Editing a minibinder against a bacterial ferredoxin

The target is a ferredoxin from Pseudonocardiaceae.

Target sequence: MSPLGFGPTVRVLADQCAGSGACRRVAPEVFGADGRGWVVLLDPHPAAERLDQVLDAQDACPLAVIEVVDENGDPLG

Starting binder sequence: PPLRLSKRQIQEINRQAFANINRIGANSSEGERLKDRFREAMRPVAMYLDAGEEIPDDHLREVLRTYREIADIAAQ

Predicted starting complex, target first:
Amino acid sequence: MSPLGFGPTVRVLADQCAGSGACRRVAPEVFGADGRGWVVLLDPHPAAERLDQVLDAQDACPLAVIEVVDENGDPLG
Amino acid sequence: PPLRLSKRQIQEINRQAFANINRIGANSSEGERLKDRFREAMRPVAMYLDAGEEIPDDHLREVLRTYREIADIAAQ
């Protein structure tokens, strides 16, 4: 039931990340970094309440490597 | 004259570089080396973009040089 009862799915083109840190600054519970500063996806299925935060992180990414989708795989942002 | 590349153009250069690396062989020794080189060249550019600051020409030139090298190898 309800569109937001199923939190978003987050995907990252990690190889294409240049490590600016924008995503982990905005959504630190969802995005982290490895020892070289490259993005690590900490929570690929964050709670529905985090959708706005995750979309903000997507928009903040300078290289646009973050995808946010619903339960059908359709883009949310 | 100063280089002026938009955020969108830089994103497209990034995507095209990785498309070319895939043609070379993303998991090959050369592909892995080129990925490392390109990501390191792009890192300062991405940081200036994140800060909303003008990107120094030398960083843009290094990205374009590395991008061109990758494209040339992929065309062989």

Every structure and binding effect described here is a computer prediction, not a measurement.

The first variant puts glutamine in place of the binder's Asn14, on helix 1, and tyrosine in place of Arg43, on helix 2. Asn14 hydrogen-bonds to the backbone of target Gln16, while Arg43 bonds to the backbone of target Arg36 and rests against target Trp38. This variant is a drop, predicted to bind worse. Gln14 bonds to target Gln16 and Leu63, but Tyr43 only grazes the target, and binder Glu40 loses its salt bridge to target Arg36. The helix 2 losses may be responsible, though the two edits can't be separated.

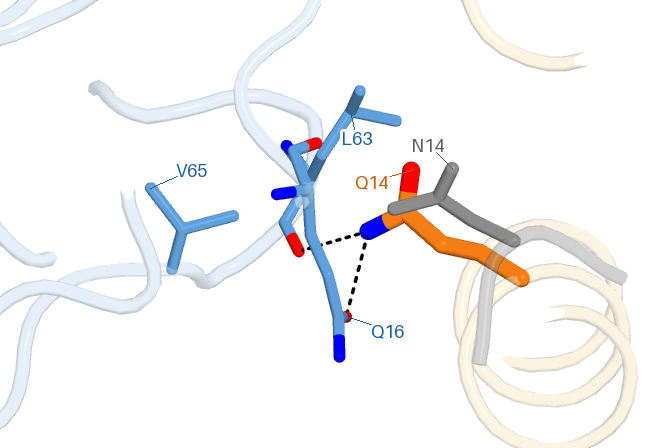
Glutamine (orange) in place of Asn14 (gray), with target Gln16, Leu63 and Val65 in blue. In every panel, a dashed line is a polar contact in that particular model; the text goes by what most predictions agree on, which may be fewer bonds.

Next comes leucine in place of Arg39, a helix 2 residue that hydrogen-bonds to the target backbone at Ala14, Asp15 and Cys17 and lies against Asp15 and Trp38. I'd call this a heavy loser for predicted binding. Leucine touches target Gln16, Ala18 and Trp38 but makes none of those bonds. An uncharged side chain probably serves poorly beside an aspartate and several backbone oxygens.

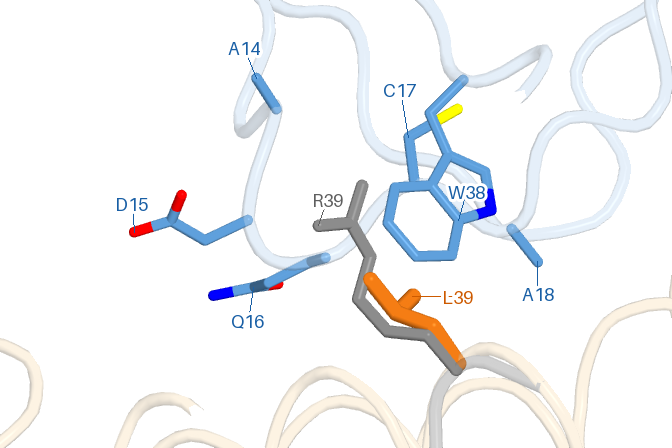
Leucine in place of Arg39, with target Ala14 through Ala18 and Trp38.

Lysine in place of Arg39 alters the same link to the target backbone. All told, this variant is expected to bind about as well as the parent sequence, which keeps its arginine. Lysine stays against target Asp15 and Trp38 without the backbone bonds, suggesting that a long, positive side chain matters more than those particular bonds.

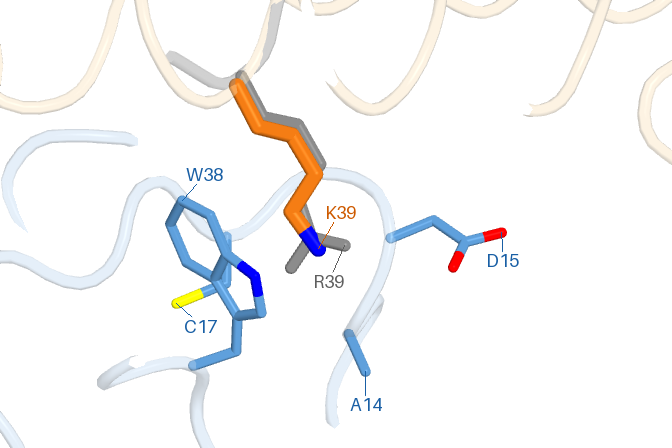
Lysine in place of Arg39, with target Ala14, Asp15, Cys17 and Trp38.

Farther along helix 2, glutamate goes in place of Ala46, which sits against target Leu63. The computed verdict is a large loss. Glutamate actually adds contacts, including hydrogen bonds to the target backbone at Ala18, Gly19 and Ser20. Burying a larger, charged group here may cost more than those bonds return.

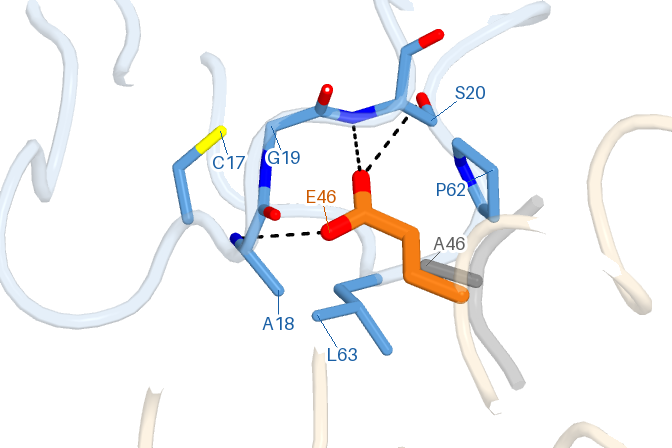
Glutamate in place of Ala46, with target Cys17 through Ser20, Pro62 and Leu63.

Another variant has tyrosine in place of both Glu40 and Ala46. Glu40 pairs with target Arg36 and touches target Trp38, while Ala46 meets target Leu63. It is a drop, predicted to bind far worse. No reliable bound arrangement emerges, so there are no new contacts to read. Crowding at position 46 is plausible, but neither edit is isolated here.

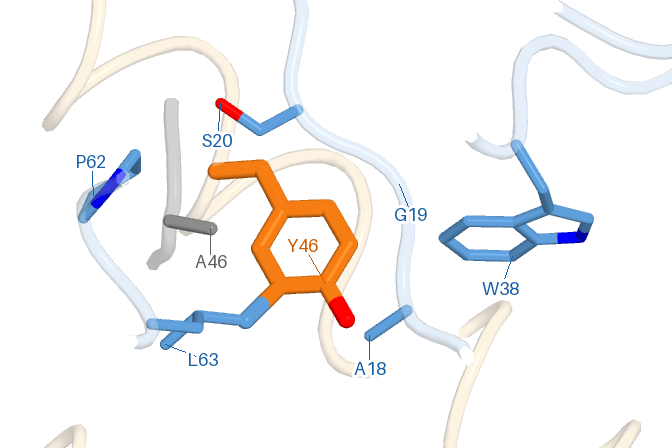
Tyrosine in place of Ala46, with target Ala18 through Ser20, Trp38, Pro62 and Leu63.

On helix 1, methionine goes in place of Gln11, which hydrogen-bonds to the backbone of target Pro62 and touches the adjacent Leu63. I'd call this edit a loser for modelled binding. Methionine lies against target Leu63 and Ala64, but its side chain cannot donate a hydrogen bond, and the extra nonpolar contact apparently doesn't compensate.

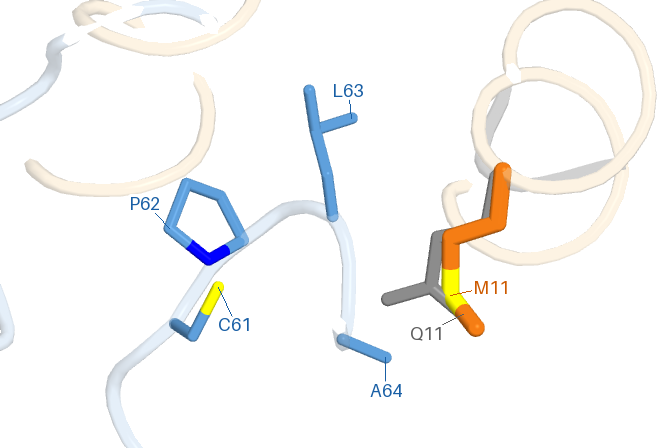
Methionine in place of Gln11, with target Cys61 through Ala64.

At the binder's N-terminus, glycine goes in place of Pro1, which has no lasting contact with the target. All told, this variant is predicted to bind more strongly, and it becomes the parent sequence. Glycine makes no lasting contact either, so the interface doesn't explain the gain.

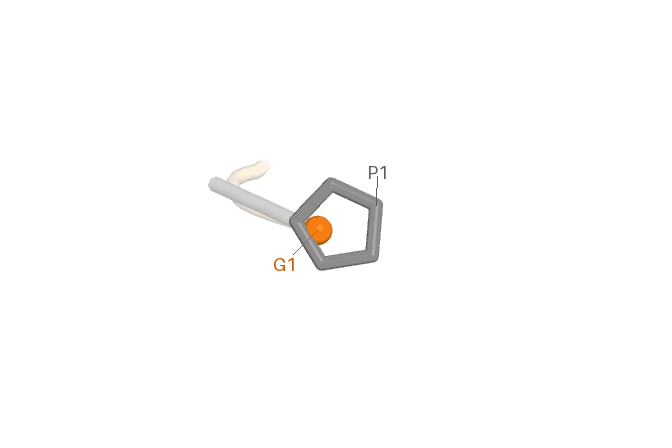
Glycine in place of Pro1, with no target residue near enough to show.

Phenylalanine in place of Arg39 comes together with leucine in place of Ala46. The arginine holds the target backbone around Asp15, and the alanine meets target Leu63. The predicted verdict is a large loss. The binder's placement is too uncertain to assign contacts. Lost charge at 39, added bulk at 46, or both could be responsible.

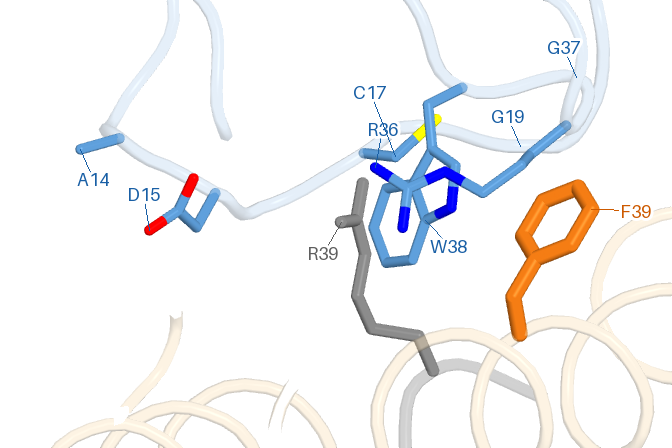
Phenylalanine in place of Arg39, with target residues including Asp15, Cys17, Arg36 and Trp38.

Aspartate in place of Arg39 reverses the charge of the side chain lying against target Asp15 and Trp38. This variant is a drop, expected to bind far worse. Asp39 hydrogen-bonds to target Trp38, but arginine's backbone bonds vanish, and binder Glu40 loses hold of target Arg36 and Trp38. Repulsion from target Asp15 probably contributes.

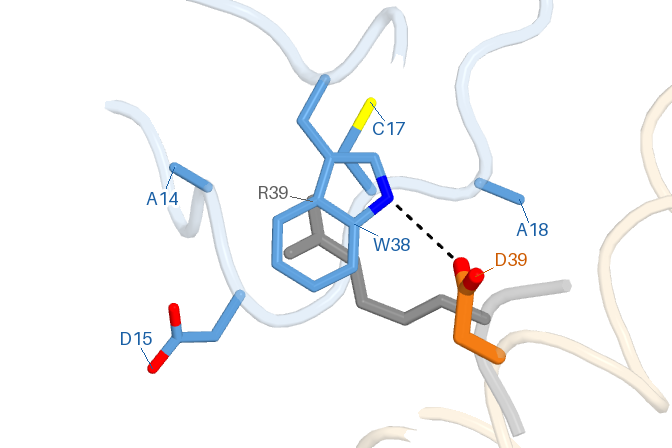
Aspartate in place of Arg39, with target Ala14, Asp15, Cys17, Ala18 and Trp38.

Back on helix 1, tyrosine goes in place of Asn14, which bonds to the backbone of target Gln16. I'd call it a loser for predicted binding. Tyrosine keeps that bond and adds packing against target Gln16 and Leu63, so the contacts alone don't account for the result. Its large ring may be an awkward fit.

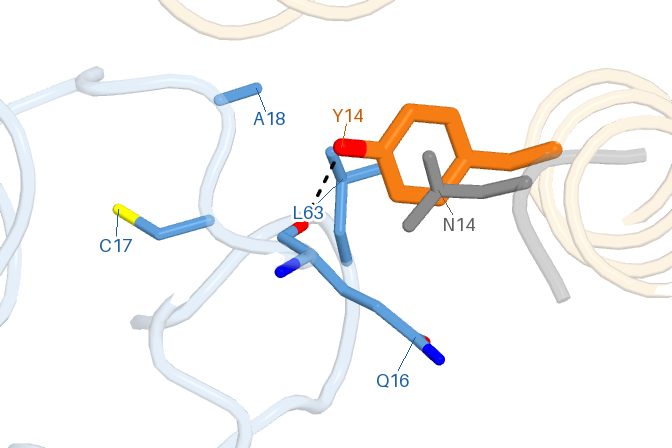
Tyrosine in place of Asn14, with target Gln16, Cys17, Ala18 and Leu63.

Histidine in place of Asn14 changes the same partner of target Gln16. All told, this variant binds more strongly in the prediction, and the edit joins Gly1 in the parent sequence. Histidine keeps the backbone bond and settles against target Gln16 and Leu63, while binder Gln11 slips off that leucine. Tyrosine has the same partners, so histidine's advantage may lie in its smaller ring or its bonding geometry.

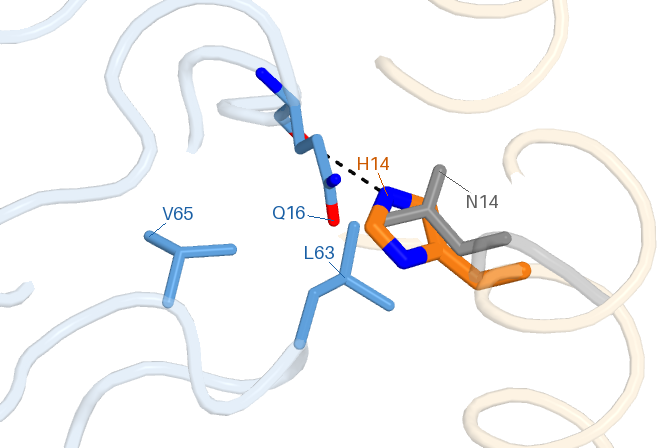
Histidine in place of Asn14, with target Gln16, Leu63 and Val65.

On helix 3, valine goes in place of Thr66, which has no regular partner on the target. The computed verdict is neutral, and threonine stays. Valine is similar in size and also doesn't engage the target, which likely leaves the interface undisturbed.

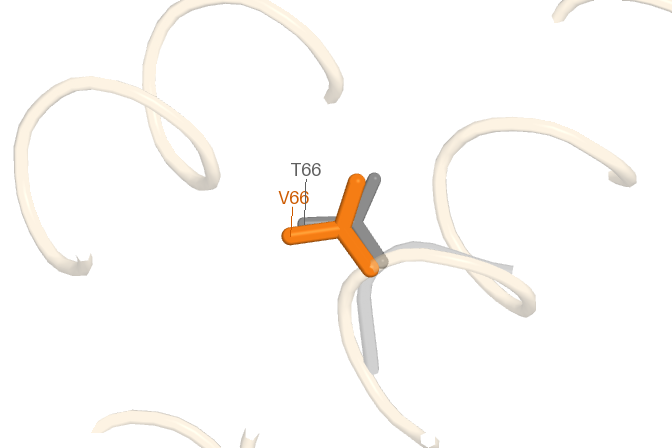
Valine in place of Thr66, with no target residue near enough to show.

In the binder's opening loop, methionine goes in place of Leu5, another residue without persistent target contact. This variant brings no predicted gain or loss and isn't carried forward. Methionine finds no partner either, so exchanging these nonpolar side chains seems to matter little.

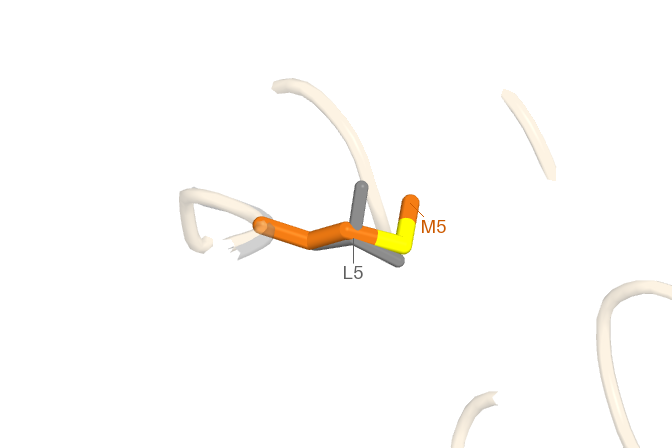
Methionine in place of Leu5, with no target residue close enough to draw.

Phenylalanine then goes in place of Glu40, which forms a salt bridge with target Arg36 and touches target Trp38. I'd call it neutral for modelled binding, and the parent sequence is unchanged. The ring leans on both target residues, and that packing may roughly repay the lost salt bridge.

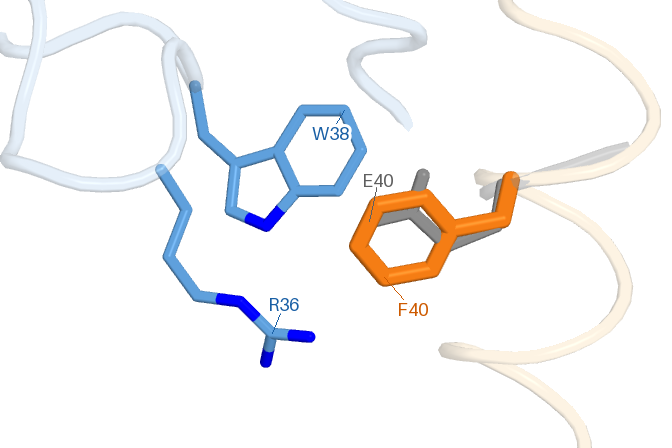
Phenylalanine in place of Glu40, with target Arg36 and Trp38.

The next variant combines aspartate in place of Asn22, a helix 1 residue with no stable target contact, and tyrosine in place of Glu40, the partner of target Arg36 and Trp38. All told, it is predicted to bind more strongly, and both edits enter the parent sequence. Asp22 remains unengaged, while Tyr40 hydrogen-bonds to target Arg36 and rests on target Trp38. A ring with a hydroxyl may suit both neighbors, although a contribution from Asp22 can't be excluded.

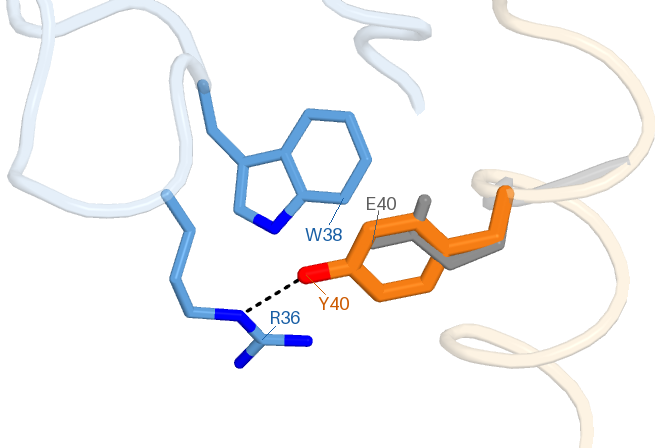
Tyrosine in place of Glu40, with target Arg36 and Trp38.

Asparagine in place of Tyr40 puts a different polar group at the position that meets target Arg36 and Trp38. The predicted verdict is a loss, so tyrosine stays. Asparagine loses the bond to target Arg36 and only brushes Trp38, probably because it is too short. With Asp22 unchanged, this supports a role for the tyrosine itself.

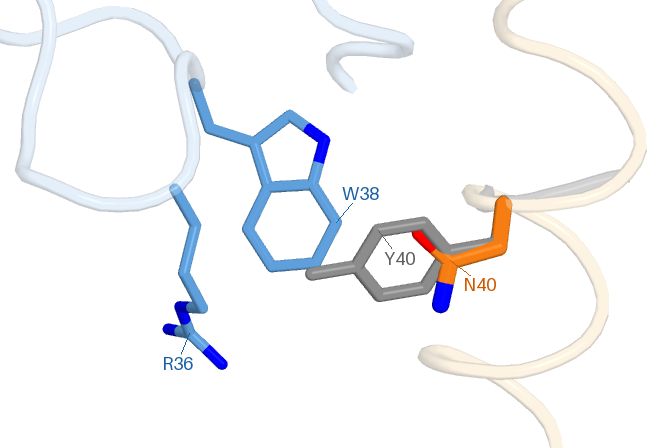
Asparagine in place of Tyr40, with target Arg36 and Trp38.

The best design overall has glycine in place of Pro1, histidine in place of Asn14, aspartate in place of Asn22 and tyrosine in place of Glu40. It is predicted to bind far better than the starting design, with a confidently modelled interface.

Final binder sequence: GPLRLSKRQIQEIHRQAFANIDRIGANSSEGERLKDRFRYAMRPVAMYLDAGEEIPDDHLREVLRTYREIADIAAQ

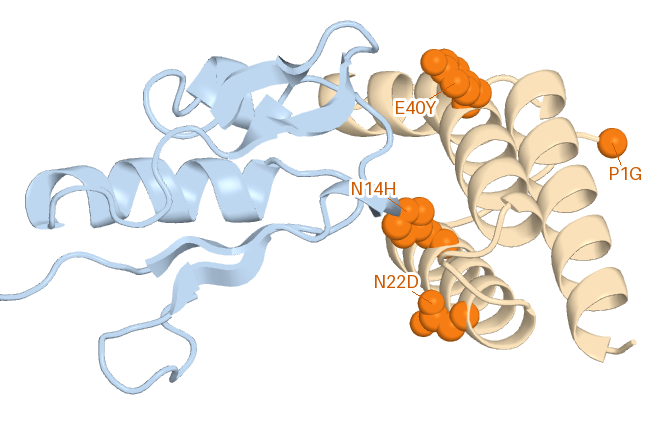
The final complex, with the target pale blue, the binder pale orange and the side chains changed from the start as orange spheres.

Against this ferredoxin, the predictions favor a binder whose helix 2 offers a long, positive side chain at 39, beside target Asp15. Arginine and lysine both serve, whereas leucine and aspartate fare far worse. They favor keeping a small alanine at 46, against target Leu63, since every variant with something larger there suffers badly, though only glutamate is tested alone. At 40 they favor a side chain that reaches both target Arg36 and Trp38, with tyrosine in the best design and the shorter asparagine one to avoid.

On helix 1, the predictions favor hydrogen bonds to the target backbone, from glutamine rather than methionine at 11, and from a compact histidine rather than a bulky tyrosine at 14. The remaining contacts are not tested individually. Binder Lys35, Asp36 and Asp50 form salt bridges with target Asp15, Arg36 and Arg25, respectively, and binder Arg43 holds target Arg36 and Trp38. Binder Lys7, Phe18, Met42 and Leu49 complete the modelled interface, covering target Gln16, Ala18, Pro62 and Leu63.